# Designing a minibinder for a Caloramator ferredoxin

The target is a thioredoxin-like [2Fe-2S] ferredoxin from Caloramator, or possibly one domain of it. The site takes in helical residues (Leu14, Tyr18, Met21, Lys22 and Gln25), strand residues (Val8 and the stretch from Leu39 to Cys44) and loop residues (Gly9, Ser10 and Leu45).

The target sequence: MISVHICVGSSCHLKGSYQIMKIFQEIIKNKNLEEKIDLKASFCLGNCTKGVSIKVNNEIFGNINPENAKEKFDEYILKKVNNND

The starting design, a helical minibinder of 94 residues: GSSSPAMQALVIALGRKLIRIMERLLKKTKEPVKIIIISSMADQLSELIKKGEVTAKTLLDFVSVLLSLFPDDEEVKELHEIVAEVVAAEEAAS

All structures and binding outcomes here come from computation rather than measurement. Each variant is built on the current lead, the best design so far, and compared with it.

## Helix 2, its preceding loop and the target strand

What happens if Gln44→Glu puts a charge on the binder's second helix? The glutamine lies against target Phe43 and hydrogen-bonds to its backbone.

The change is predicted to be neutral, and the starting design remains the current lead. Glutamate, nearly identical in shape, makes both contacts too, so the charge seems to matter little here.

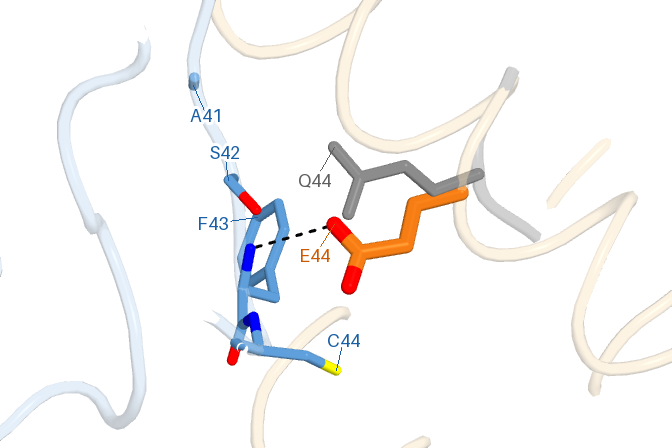
Gln44→Glu, with the old side chain in gray, the new one in orange, and target Ala41, Ser42, Phe43 and Cys44 in blue. Throughout, dashed lines are the polar contacts of just the one model drawn; some don't hold up in repeat predictions, and the text doesn't count them.

How does the binder fare with Glu31→Asp/Pro32→Glu/Phe62→Arg? Its loop residue Glu31 hydrogen-bonds to target Tyr18, Pro32 at the start of helix 2 grazes target Gln25, and Phe62 in helix 3 rests on target Phe43.

Predicted affinity rises, and this variant becomes the current lead. Asp31 both hydrogen-bonds to and presses against target Tyr18, Glu32 forms a salt bridge with target Lys29, and Arg62 still meets target Phe43. Binder Ile37 also reaches that phenylalanine, while binder Gln44 loses its bond to the backbone there. The closer fit at the tyrosine and the new charge pair may both contribute, but this variant cannot apportion the credit.

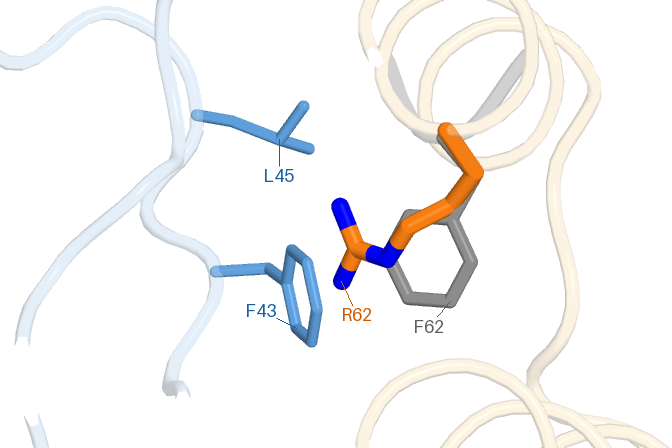
Phe62→Arg beside target Phe43 and Leu45.

What does a longer polar side chain do in Ser40→Gln? The binder's serine sits against target Ala41 and hydrogen-bonds to its backbone.

This change is expected to hurt. Glutamine touches target Lys40 and Ala41 but loses the backbone bond, and binder Ile36 leaves target Leu39. New contacts elsewhere, with target Val8, Leu14 and Gln25, do not make up the difference. Serine's short reach probably suits the close approach of helix to strand.

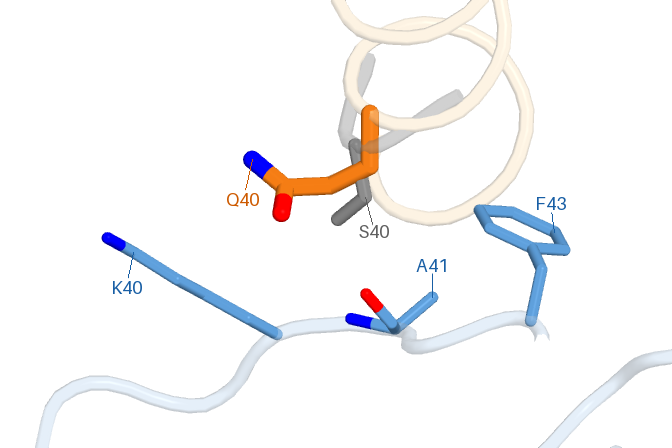
Ser40→Gln with target Lys40, Ala41 and Phe43.

## Helix 3 and the surface around target Leu14

Binder Val65 leans on target Leu14. What follows from lengthening it with Val65→Met?

Predicted affinity falls. Methionine spreads over target Val8, Ser10, Ser11, Leu14 and Phe43, while binder Ile37 loses its contact with that phenylalanine. Touching more residues need not mean fitting better: a long, flexible chain is costly to hold still, and it may crowd its neighbors.

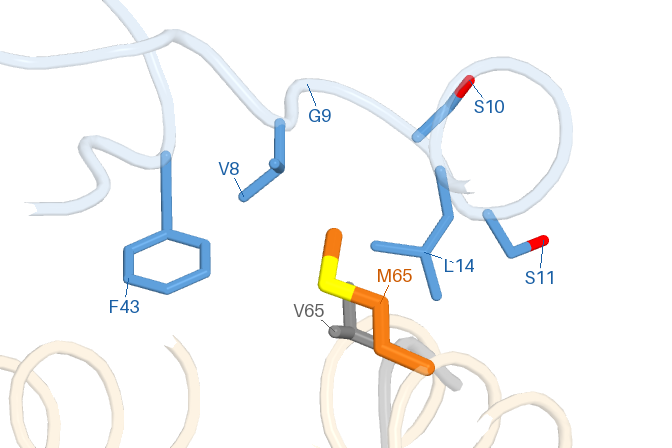
Val65→Met among target Val8, Gly9, Ser10, Ser11, Leu14 and Phe43.

And what of Gln8→Ala/Ser40→Gly/Val65→Ile? Binder Gln8, in helix 1, has no lasting contact with the target, whereas Ser40 bonds to the backbone of target Ala41 and Val65 meets target Leu14.

The combination is predicted to be deleterious. Ala8 stays out of the interface, Ile65 contacts target Ser10, Leu14 and Phe43, and Gly40 only brushes target Phe43. The target's Ala41 backbone loses its bonds to binder positions 40 and 44. Glycine, which lacks a hydroxyl and tends to loosen helices, is a plausible cause, though the other changes may share the blame.

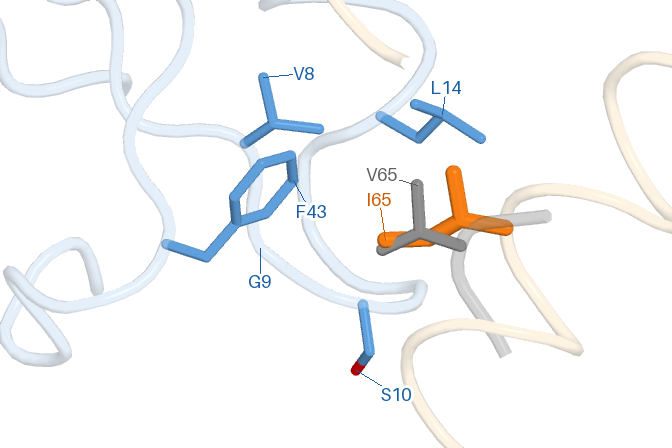
Val65→Ile with target Val8, Gly9, Ser10, Leu14 and Phe43.

## Along the target helix, from Tyr18 to Gln25

What does reversing a charge with Asp31→Arg do? The binder's aspartate lies against target Tyr18 and hydrogen-bonds to it.

Predicted affinity is lower than for the current lead. Arginine makes only glancing contact with the tyrosine, and the bond is gone, although binder Ile37 now reaches the ring and binder Glu32 engages target Gln25. A short carboxylate is probably better placed to accept a hydrogen bond from the tyrosine hydroxyl.

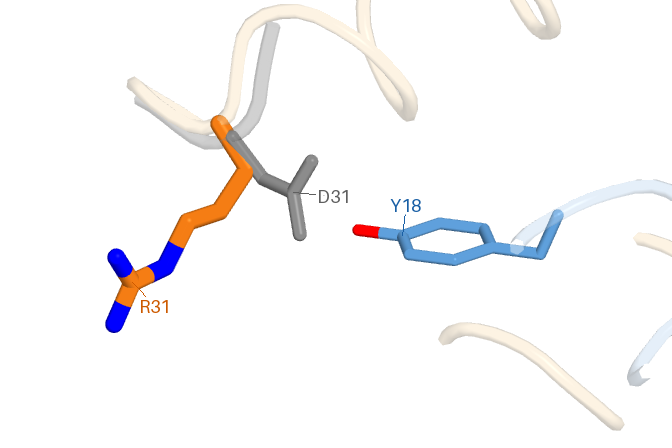
Asp31→Arg next to target Tyr18.

Binder Ile36 nestles against target Met21, Leu39 and Lys40. How does the smaller, more polar side chain of Ile36→Thr compare?

The change is predicted to be beneficial and joins the current lead. Threonine still touches target Met21 and Lys40 and adds a hydrogen bond to target Gln25, which also gains a backbone-mediated bond with binder Glu32. The salt bridge to target Lys29 disappears, and binder Ile37 trades target Met21 for Val8. Threonine's methyl and hydroxyl appear to match a patch that is part greasy and part polar.

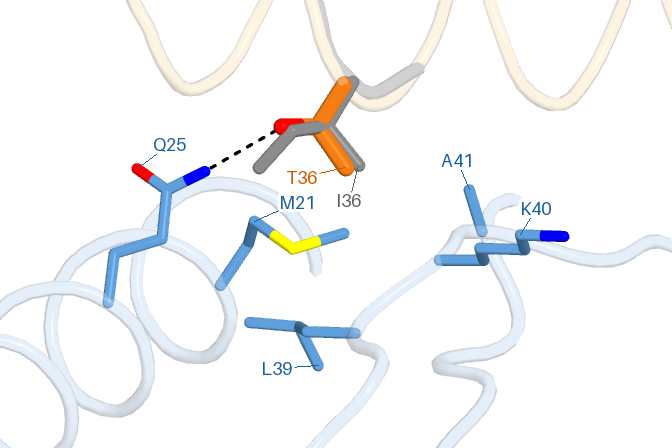
Ile36→Thr with target Met21, Gln25, Leu39, Lys40 and Ala41.

What happens when Val33→Tyr introduces an aromatic ring? The binder's valine sits among target Tyr18, Met21 and Lys22.

Predicted affinity falls sharply. The complex can no longer be modelled with confidence, so there are no new contacts to interpret. Most likely, valine occupies a space against the target helix that is too small for tyrosine.

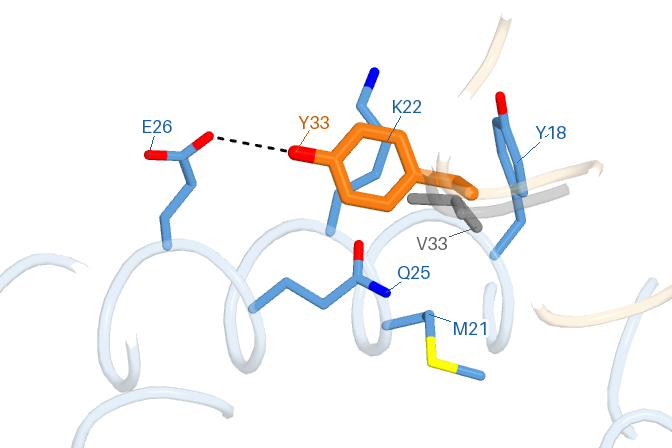
Val33→Tyr with target Tyr18, Met21, Lys22, Gln25 and Glu26.

Does exchanging one hydrophobic side chain for another matter in Leu69→Met? This leucine reaches target Tyr18 from the binder's third helix.

The exchange is expected to hurt. Methionine finds no stable partner on the target, and binder Asp31 stops pressing against the tyrosine. Branched leucine may support this corner better than a more mobile chain does.

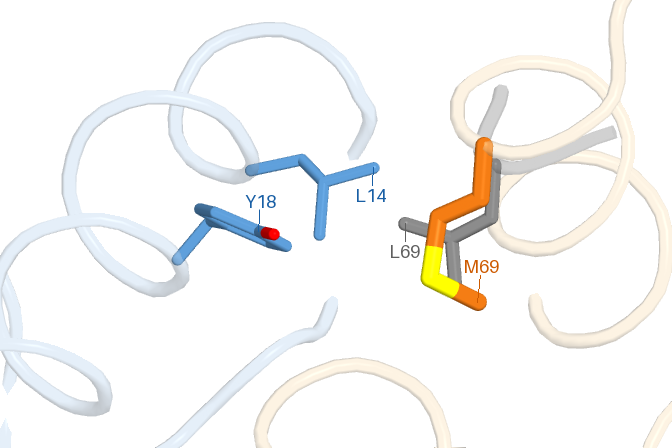
Leu69→Met near target Leu14 and Tyr18.

## Across the face of helices 2 and 3

What is the effect of Lys34→Met/Met41→Gln/Ser68→Ala? Binder Lys34 lies along target Tyr18, Met41 rests on target Phe43, and Ser68 skims target Leu14.

Predicted affinity is lower. Met34 and Gln41 keep the same partners, and Ala68 lightly touches target Ser11 and Leu14, but binder Asp61 loses a hydrogen bond to target Ser10. That loss could be responsible, as could a polar amide beside a phenyl ring; the changes are not tested separately.

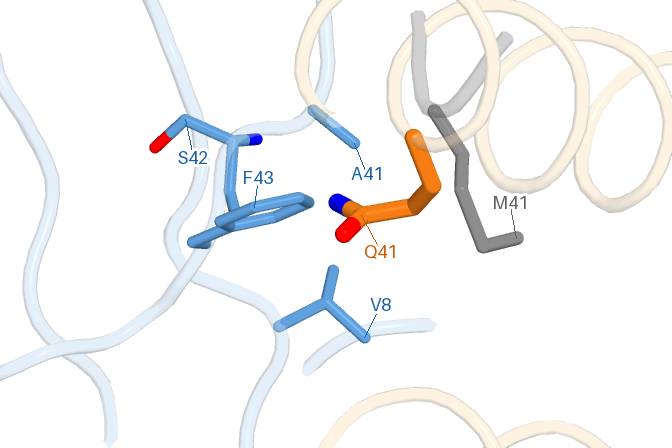
Met41→Gln with target Val8, Ala41, Ser42 and Phe43.

Suppose the binder becomes more hydrophobic through Asp31→Phe/Thr36→Val/Asp61→Tyr: what then? Its Asp31 bonds to target Tyr18, Thr36 bonds to target Gln25 while touching Met21 and Lys40, and Asp61 bonds to both the side chain and backbone of target Ser10.

This variant is predicted to be strongly deleterious, and no reliable arrangement of the two proteins emerges. It removes hydrogen-bonding groups from separate parts of the interface and adds two bulky rings, either of which might explain the result.

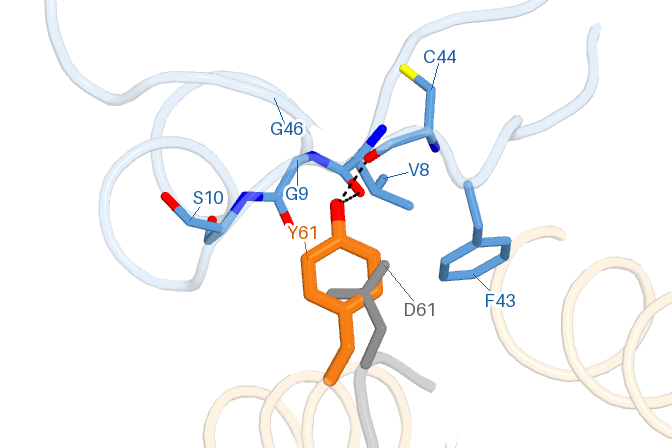
Asp61→Tyr with target Val8, Gly9, Ser10, Phe43, Cys44 and Gly46.

How does an acid fare in Thr36→Glu? The binder's threonine touches target Met21 and Lys40 and hydrogen-bonds to target Gln25.

Predicted affinity falls. Glutamate stays against the methionine and lysine, but it loses the hydrogen bond and forms no salt bridge in return. A nearby opposite charge does not guarantee a pairing, and a small hydroxyl-bearing residue seems the better match.

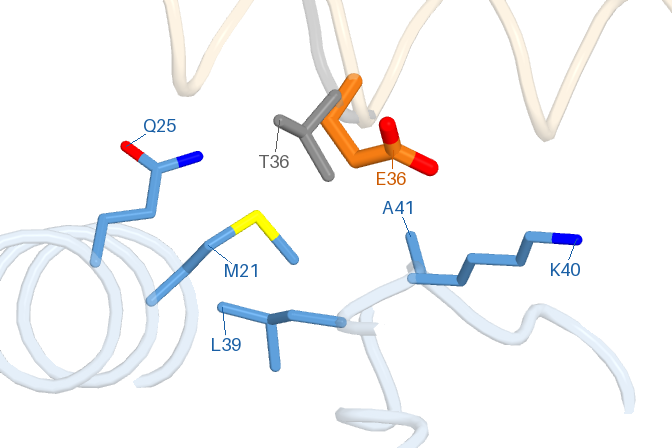
Thr36→Glu with target Met21, Gln25, Leu39, Lys40 and Ala41.

What do the three aromatic side chains of Ile37→Trp/Gln44→Tyr/Asp61→Trp bring? In the current lead, Ile37 contacts target Val8, Gln44 just grazes target Ser42 and Phe43, and Asp61 hydrogen-bonds to target Ser10.

Predicted affinity is far lower, and the binder cannot be placed on the target with any certainty. The rings may be too large for closely apposed surfaces, and the carboxylate facing the serine is gone again, but no single change can be blamed.

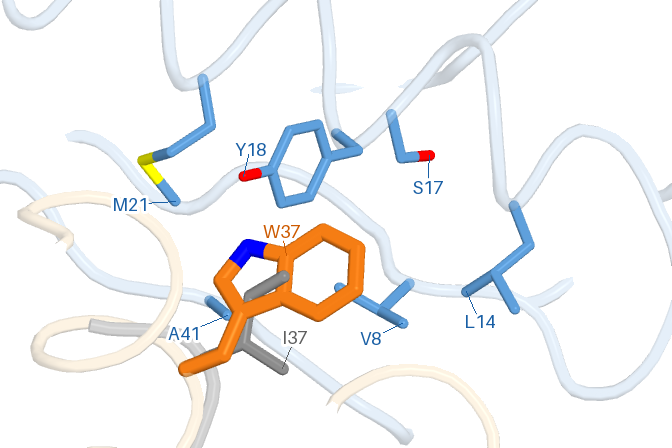
Ile37→Trp with target Val8, Leu14, Ser17, Tyr18, Met21 and Ala41.

## Helix 1, behind the contact face

Binder Met22 has no persistent contact with the target. What comes of Met22→Leu?

The change is expected to help, and the current lead takes it on. Leucine likewise stays clear of the target, and the only difference at the interface is that binder Val65 leaves target Leu14. The contacts do not explain the gain; perhaps leucine steadies the binder's own fold.

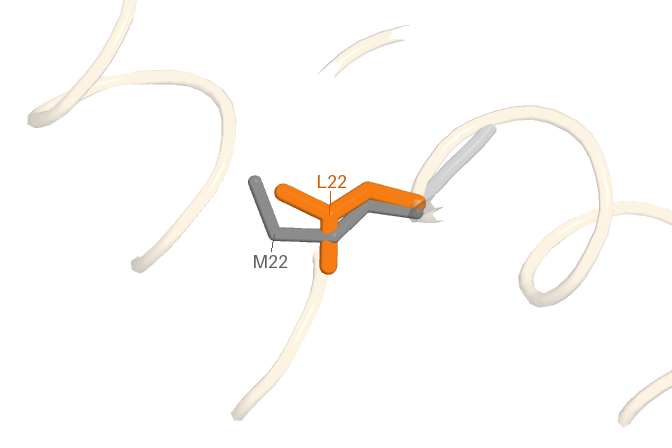
Met22→Leu, with no target residue near enough to be drawn.

## Polar contacts at target Tyr18, Ala41 and Ser10

Where does Asp31→Glu/Ser40→Asp/Ser64→Thr take the design? Binder Asp31 lies against and bonds to target Tyr18. Binder Ser40 touches target Ala41 and Phe43 and bonds to the alanine's backbone, while binder Ser64 scarcely reaches target Ser10.

Predicted affinity falls steeply. Glu31 keeps its hydrogen bond but not the snug fit, Asp40 keeps the backbone bond and touches target Lys40 and Ala41, and Thr64 settles on target Ser10. The backbone-mediated bond between binder Glu32 and target Gln25 is lost. Partly burying a charge against the strand may be costly, though this variant does not isolate that effect.

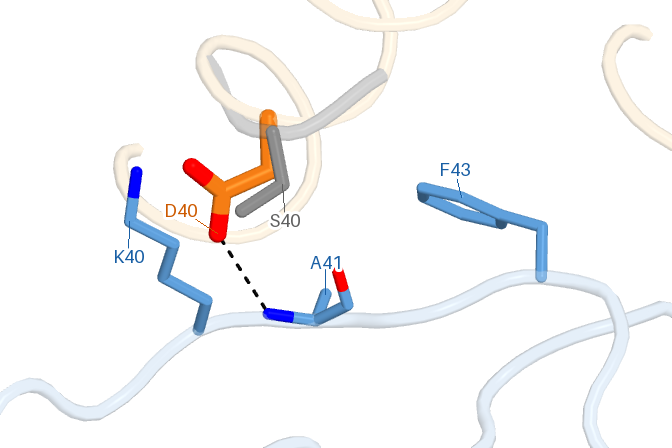
Ser40→Asp with target Lys40, Ala41 and Phe43.

What does Asp31→Glu do alone, adding one methylene to the binder residue that hugs and hydrogen-bonds to target Tyr18?

It is predicted to be deleterious, though less so than the triple change, which suggests that Asp40, Thr64 or both add to that loss. Glutamate again keeps the bond but gives up the close packing. Binder Glu32 gains contacts with target Gln25 and Lys29, and binder Leu69 meets the tyrosine, without compensating. Length, as well as charge, appears to matter at position 31.

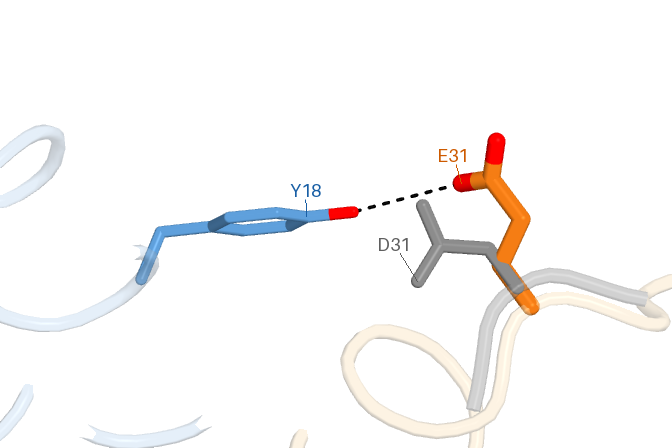
Asp31→Glu next to target Tyr18.

## The whole interface

The best design carries Glu31→Asp/Pro32→Glu/Phe62→Arg, Ile36→Thr and Met22→Leu. Its predicted affinity is far higher than that of the starting design, and its interface is modelled with confidence.

Its sequence: GSSSPAMQALVIALGRKLIRILERLLKKTKDEVKITIISSMADQLSELIKKGEVTAKTLLDRVSVLLSLFPDDEEVKELHEIVAEVVAAEEAAS

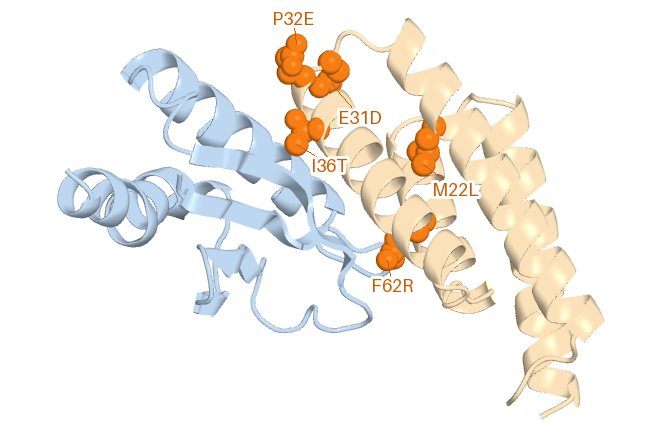
The final complex, with the target in pale blue, the binder in pale orange, and the side chains that differ from the start as orange spheres.

So what does this target want from a binder? Along the target helix, the predictions favor compact side chains. Binder Asp31 suits target Tyr18 better than glutamate or arginine does, and binder Lys34 flanks the same ring. Binder Val33 fits among target Tyr18, Met21 and Lys22, while binder Thr36, preferred to isoleucine and glutamate, combines packing with a bond to target Gln25.

At the target's strands and loops, the favored design holds backbone groups with short polar residues: binder Ser40 at target Ala41, joined by binder Gln44, and binder Asp61 at target Ser10. Binder Ile37, Met41 and Arg62 gather around target Phe43. Valine is preferred to methionine at binder position 65, as is leucine at positions 22 and 69, although neither leucine steadily touches the target in the final model.

The predictions argue against lengthening the side chains at binder positions 31, 40 and 65, and against crowding this face with new aromatic rings, since every variant that adds one loses heavily. They favor a close fit with well-placed hydrogen bonds over simply touching more of the target.